The target was an EthD family reductase from Halioglobus maricola.

Target sequence: MLGEHIVIKLVYCIAKRDDVDLADFYRIWLEEHGPLVKSLASDLQAVKYVQSHTILPQVNQMFKGARDGLGDPFEGITEVWWESEEDLTQALQTPEGLRAAARLVEDESRIIDFAKSRVFMTEEHTIF

Starting minibinder sequence: SLESELTALLQKLKKQVPGALSVKVLPPEGDLFVIRVESDEVIIFYYIDDKGEPVGKVVENRKTGEMKPLKIEKESKKILKKIGKVLVALDNQ

A model of the two together, with the target as the first chain:
């Protein structure tokens, strides 16, 4: 088994801006930002994009109550997949990839509080 | 005139960039209007969509060639919105 091209996944833990209504946040994220990401996916060489919207606040409170110091949940998670690290880095070295990234940063700033959010690259390890 | 208004707005945008030497409207890239602001150290590209809305910023380091996508600053965005309105109006003539 040669793992030369390992699929990688961006995980974006998203906090909503205080000045954006919660319903507007989810609507804009799904109905405006999502289609923009889809339209730019080939420029970014991204192969999959998923939004997970936070639900079940009473269940989330139970999780938090069981774990000392656990912070509040994010308003959601974005996940983006690339077939390899090389595909991601090559896209971000092209003019079209850089423009796509800049458009996404600008669009995100309408609804996302960057200071309260976290974004990072991951490698998946399926357990079941 | 729209052309003289554009020139004045471009000079205001240039003033937002420390050490800027020039500002220029470039040929469109697809449906995007493109504005280039240049200094000795950086080249900034601003992108405006066909509705006149500023939608992106990329900064090039002139010495290394490194390019970074960045958020548009509030004051620059206000000026770019005015530029976008003029560009759309000129394009419609």
């Amino acid at each position: 088994m040669l793992g030369e091209h390992i699929v990688i996944k961006l995980v974006y833990c998203i906090a909503k801006r205080d000045d954006v209504d919660l319903a507007d946040f989810y609507r804009i994220w799904l109905e405006e930002h999502g289609p923009l990401v889809k339209s730019l996916a080939s420029d970014l060489q991204a192969v999959k994009y998923v939004q997970s919207h936070t639900i079940l606040p009473q269940v989330n409170q139970m999780f938090k109550g069981a774990r000392d110091g656990l912070g509040d949940p994010f308003e959601g998670i974005t996940e983006v997949w690339w077939e390899s690290e090389e595909d991601l880095t090559q896209a971000l070295q092209t003019p079209e990839g850089l423009r796509a990234a800049a458009r996404l940063v600008e669009d995100e700033s309408r609804i996302i509080d960057f200071a309260k959010s976290r974004v990072f690259m991951t490698e998946e390890h399926t357990i079941f | 005139s729209l052309e003289s208004e554009l020139t004045a707005l471009l000079q205001k945008l240039k003033k937002q960039v420390p050490g800027a030497l020039s500002v220029k409207v470039l040929p469109p890239e697809g449906d995007l209007f493109v504005i280039r602001v240049e200094s000795d150290e950086v080249i900034i590209f601003y992108y405006i969509d066909d509705k006149g809305e500023p939608v992106g910023k990329v900064v090039e380091n002139r010495k290394t060639g490194e390019m970074k996508p960045l958020k548009i600053e509030k004051e620059s965005k206000k000026i770019l919105k005015k530029i976008g309105k003029v560009l759309v109006a000129l394009d419609n003539q």

All structures and binding effects here were computed rather than measured, so experiments might show something different.

## Step 1: Y47W

After Y47W, the predicted affinity for the target was higher. Tyr47, on the binder's third strand, had rested against the target's helical residue Arg99, and tryptophan kept that contact. The larger indole ring probably offered more surface to the long arginine side chain, a common partner for aromatic rings. This variant became the current lead.

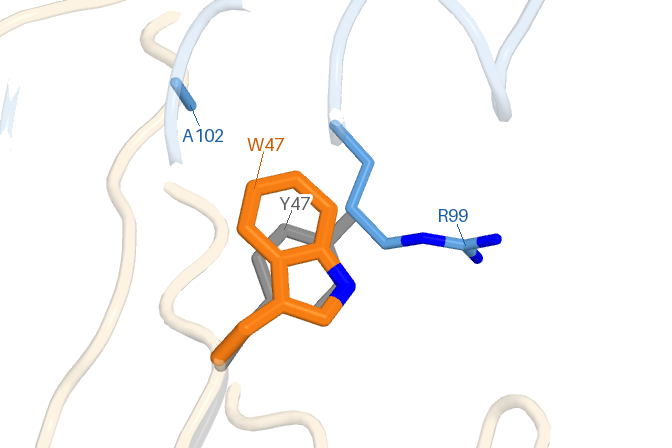
Y47W beside target Arg99 and Ala102, with the old side chain in gray, the new one in orange and target residues in blue. Here and below, any dashes link polar atoms that lie close in one sampled model; the discussion ignores those that don't recur across predictions.

## Step 2: I72L

The model estimated that I72L diminished binding. Ile72, in a binder loop, lay against target Glu106 and hydrogen-bonded to it through the backbone. Leucine preserved both interactions, so the contacts alone did not explain the loss, although moving the side-chain branch may have altered the local fit. Ile72 was kept.

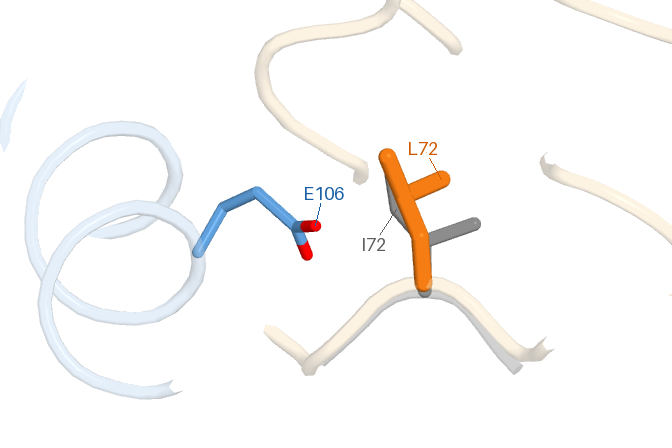
I72L shown with target Glu106.

## Step 3: G56Y

The prediction for G56Y was a probable impairment, and a large one. Gly56, on the binder's fourth strand, had only grazed target Ala102, Arg103 and Glu106, and with tyrosine there the binder could not be placed reliably. Glycine's lack of a side chain may have let the strand approach the target helix too closely to accommodate a ring. The substitution was dropped.

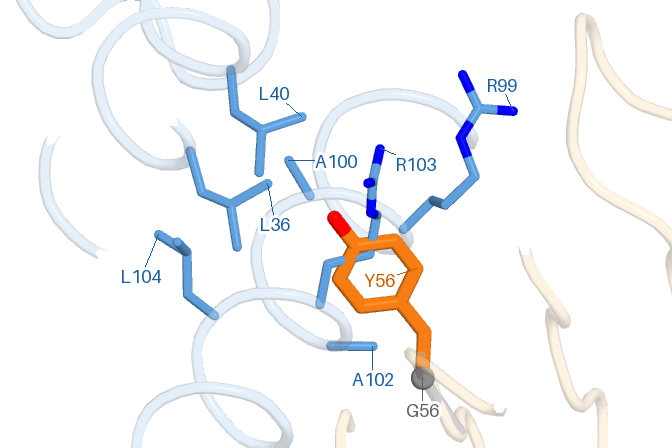
G56Y laid onto the earlier design's pose, with target residues including Arg99, Ala102 and Arg103.

## Step 4: E29Y

In comparison to the current lead, the binder carrying E29Y showed a large loss of predicted affinity. Glu29, in a binder loop, had formed a salt bridge with target Arg99, whereas the tyrosine variant yielded no dependable bound structure. An aromatic ring can stack on arginine, but here it apparently could not replace the negative charge. Glu29 stayed.

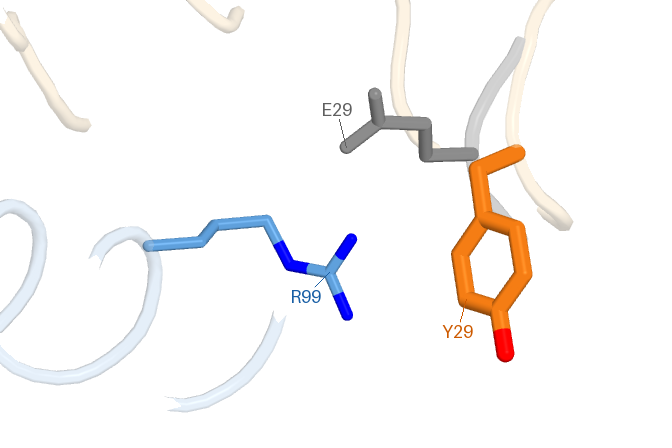
E29Y superimposed on the earlier design's pose, next to target Arg99.

## Step 5: K57E

Once K57E was introduced, the design was predicted to be a much weaker binder. Lys57, on the binder's fourth strand, had merely brushed target Ala102, yet reversing its charge left the binding arrangement uncertain. So light a contact did not account for the result, which may have reflected longer-range electrostatics or interactions within the binder. Lys57 was retained.

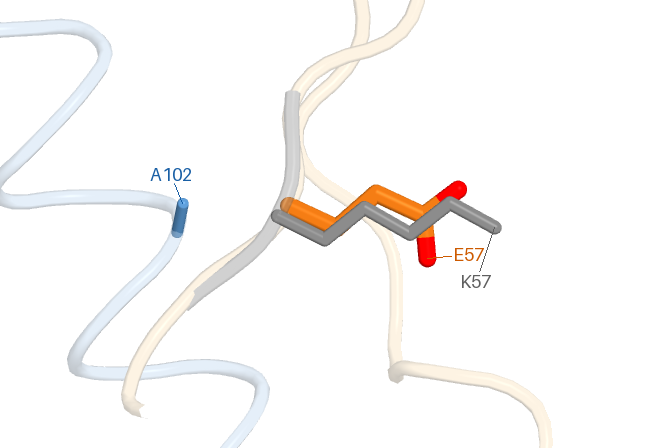
K57E near target Ala102.

## Step 6: M67K

After M67K, the computed affinity was higher. Met67, on the binder's fifth strand, had leaned on target Leu98, and lysine did the same. Lysine's hydrocarbon stem can cover a leucine while its charged tip stays in water, which may have suited this site, though the unchanged contact left the cause open. The current lead now carried Y47W+M67K.

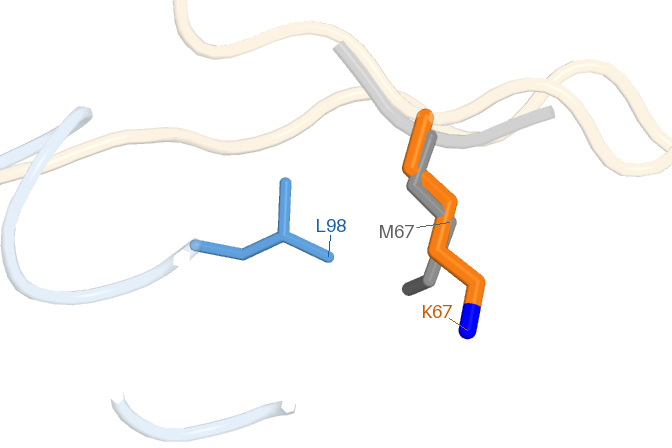
M67K alongside target Leu98.

## Step 7: K71Y

The model estimated that K71Y weakened binding. The binder's loop residue Lys71 had touched target Ser109, and tyrosine kept that contact while also reaching target Phe114. The wider contact did not explain the decline. Possibly the rigid ring suited the loop less well than a flexible, well-solvated lysine. The current lead was unchanged.

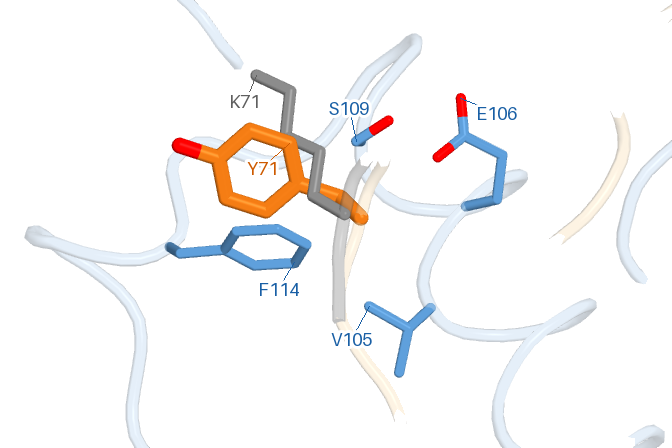
K71Y with target Val105, Glu106, Ser109 and Phe114.

## Step 8: I72V

For I72V, the computed verdict was a probable impairment. Valine maintained the binder loop's backbone hydrogen bond to target Glu106 and still sat against that residue. It branches like isoleucine but is a carbon shorter, so together with the leucine result this suggested that both reach and shape mattered. The substitution was not carried forward.

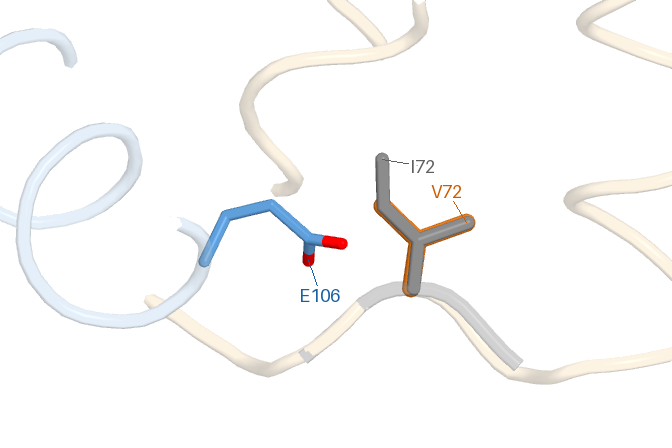
I72V next to target Glu106.

## Step 9: V58L

Compared with the current lead, the binder carrying V58L showed a gain in predicted affinity. Val58, on the binder's fourth strand, had contacted target Leu98, as did the longer leucine. Elsewhere, binder Trp47 gained a contact with target Ala102. Leucine may have filled the hydrophobic space better and helped the sheet settle against the helix. The current lead became Y47W+M67K+V58L.

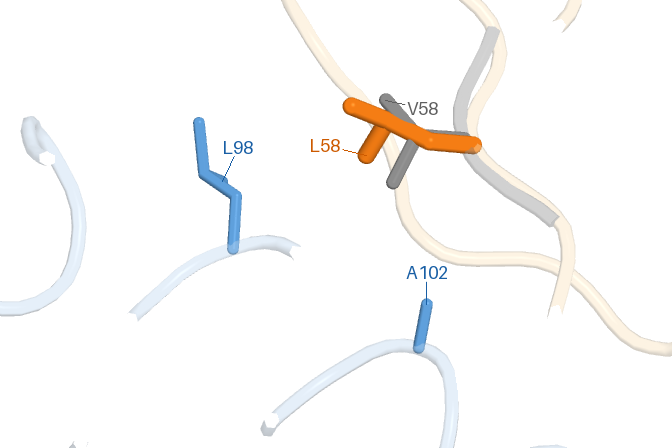
V58L with target Leu98 and Ala102.

## Step 10: I72A

Once I72A was introduced, the modelled design became a weaker binder. The backbone hydrogen bond from binder position 72 to target Glu106 survived, but the packing against that residue disappeared. Alanine's methyl group was presumably too short to cover the nonpolar part of the glutamate. Ile72 remained in place.

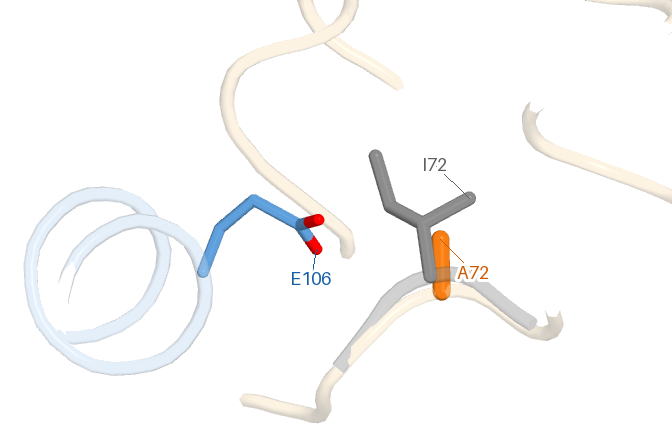
I72A beside target Glu106.

## Step 11: I72Q

After I72Q, the expected affinity for the target was lower. Glutamine retained the binder's backbone hydrogen bond and packing with target Glu106, and added a further hydrogen bond to it. That bond may not have repaid the cost of stripping water from a flexible polar side chain and fixing it in place. The variant was set aside.

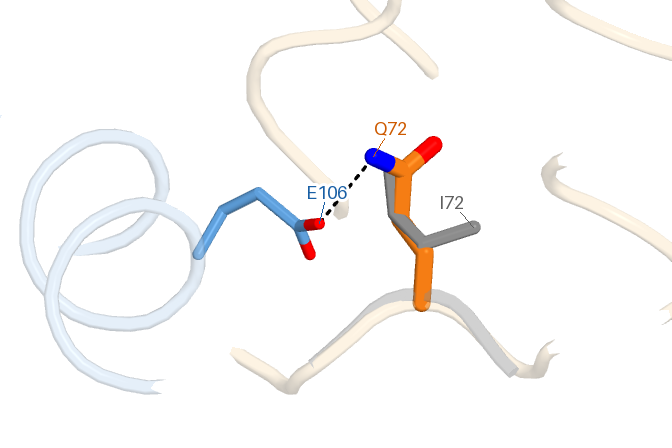
I72Q together with target Glu106.

## Step 12: I72P

The model estimated that I72P sharply diminished binding. Where binder Ile72 had engaged target Glu106 through both packing and its backbone, proline gave no trustworthy complex. Proline lacks a backbone amide hydrogen and restricts the chain's geometry, so it plausibly broke the hydrogen bond that the less damaging replacements had all preserved. The current lead stood.

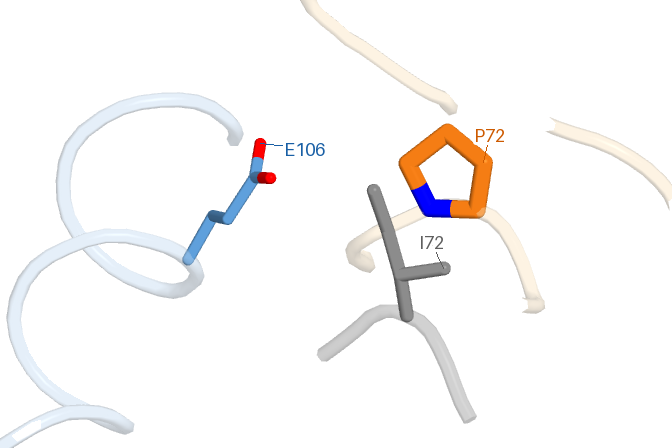
I72P shown near target Glu106.

## Step 13: L32I

The forecast for L32I was a probable severe impairment. In the current lead, the binder's loop residue Leu32 lay against target Arg99. Isoleucine made no lasting contact with the target, and a new contact between binder Val55 and target Arg103 did not compensate. Branching nearer the backbone may have drawn the side chain away from the arginine. Leu32 was kept.

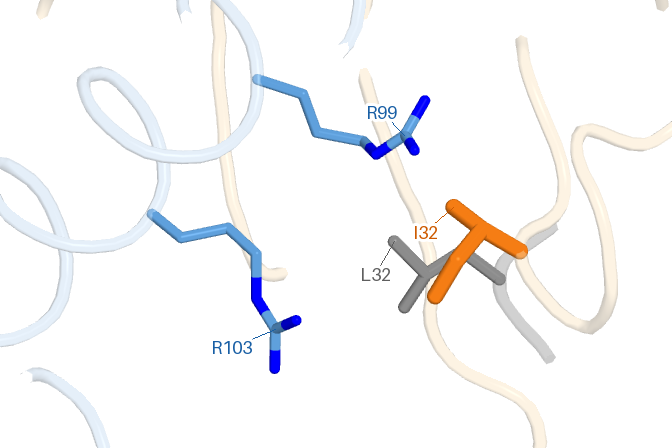
L32I with target Arg99 and Arg103.

## Step 14: V55I

Relative to the current lead, the binder carrying V55I showed a loss of computed affinity. Val55, on the binder's fourth strand, had only skimmed target Ala102, Arg103 and Glu106, while isoleucine pressed against Arg103. The firmer contact did not explain the loss, though extra bulk may have crowded this stretch of the strand. Val55 stayed.

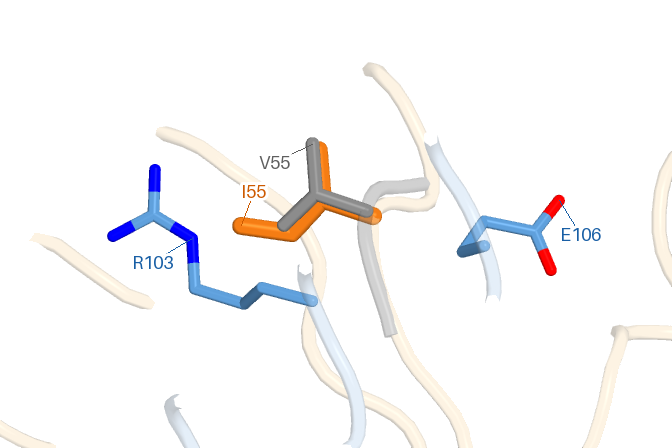
V55I near target Arg103 and Glu106.

## Step 15: S22T

Once S22T was introduced, the design was predicted to bind about as tightly as before. Neither serine nor threonine at this site on the binder's first strand made a persistent contact with the target, consistent with a conservative substitution outside the interface. It was not adopted.

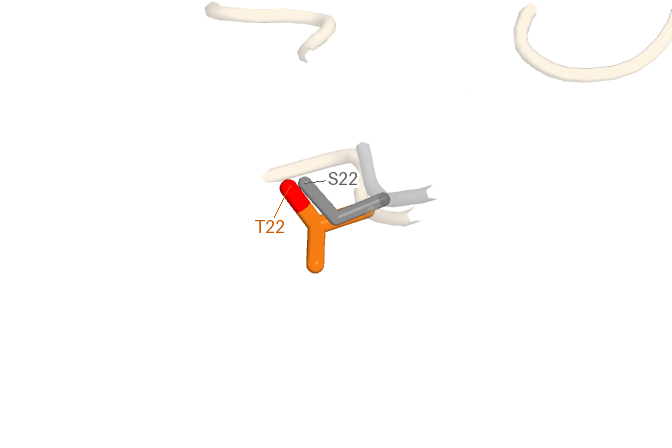
S22T, with no target residue close enough to be drawn.

## Step 16: P69F

After P69F, the predicted affinity was far lower. Pro69, on the binder's fifth strand, had nestled against target Ala101 and Ala102. Phenylalanine kept those contacts and extended to target Leu98 and Val105, while binder Val55 met target Arg103. The broader contacts did not account for the drop. The alanines may have favored a compact partner, or proline may have held the binder's backbone in shape. Pro69 was retained.

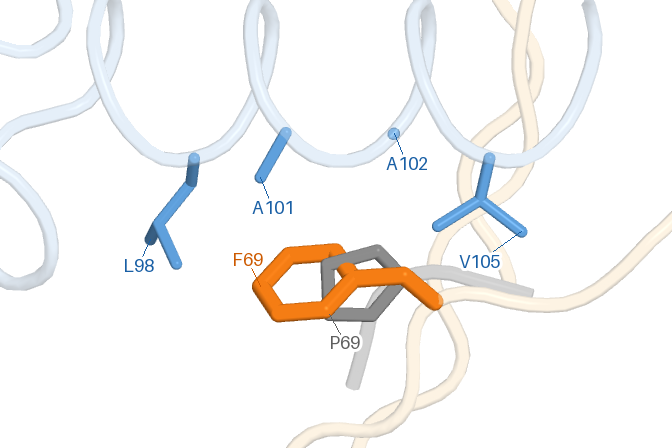
P69F among target Leu98, Ala101, Ala102 and Val105.

## Step 17: E29L

The model estimated that E29L greatly reduced binding. Leucine in this binder loop still touched target Arg99 but could not form the glutamate's salt bridge. Since tyrosine had also fared badly here, the negative charge was the likeliest requirement. The substitution was discarded.

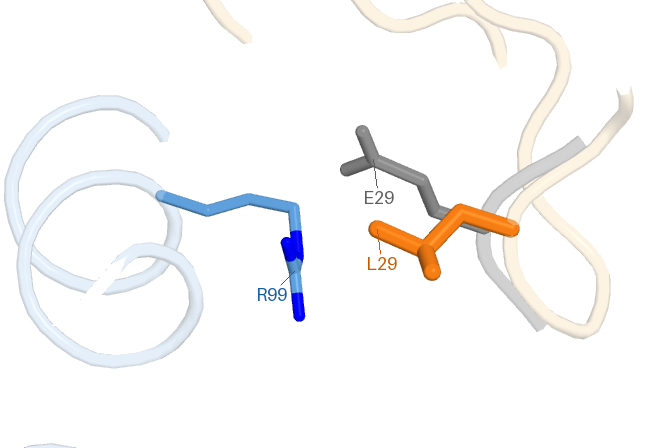
E29L beside target Arg99.

## The final design

The best design overall carried Y47W+M67K+V58L and was predicted to bind far better than the starting minibinder, with a confidently modelled interface.

Final sequence: SLESELTALLQKLKKQVPGALSVKVLPPEGDLFVIRVESDEVIIFYWIDDKGEPVGKLVENRKTGEKKPLKIEKESKKILKKIGKVLVALDNQ

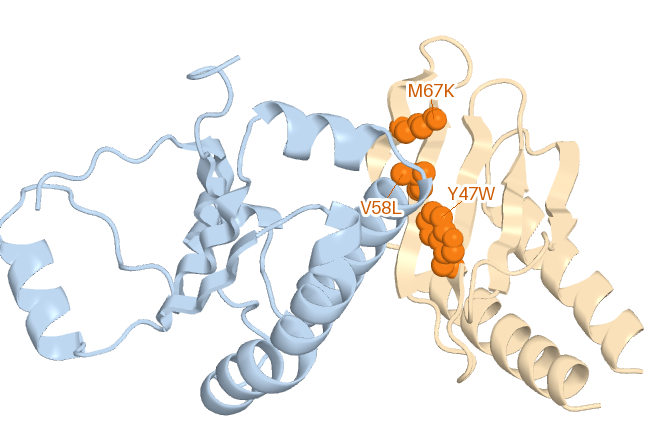
The whole final complex, with the target in pale blue, the binder in pale orange and the side chains that differ from the start as orange spheres.

## What the predictions favored

The predictions favored a binder fitted closely to the target's helical surface from Leu98 to Ser109. Around target Arg99, they preferred a negative charge at binder position 29, leucine at 32 and a large aromatic ring at 47, where tryptophan also reached target Ala102. Against target Leu98, they preferred leucine to valine at binder position 58 and lysine to methionine at 67.

The binder's compact Pro69 suited target Ala101 and Ala102. Target Glu106 was held by the backbone and side chain of binder Ile72, which outperformed every replacement tried, and by a salt bridge from binder Lys77, which was never varied. Beside target Ser109, binder Lys71 was preferred to tyrosine despite lying near the like charge of target Arg17.

On the binder, the predictions disfavored added bulk at positions 55, 56 and 69, loss of the acid at 29, isoleucine at 32, charge reversal at 57 and proline at 72. Reaching additional target residues was no guarantee of better predicted binding, and every gain came from changing a side chain that already lay against target Leu98 or Arg99.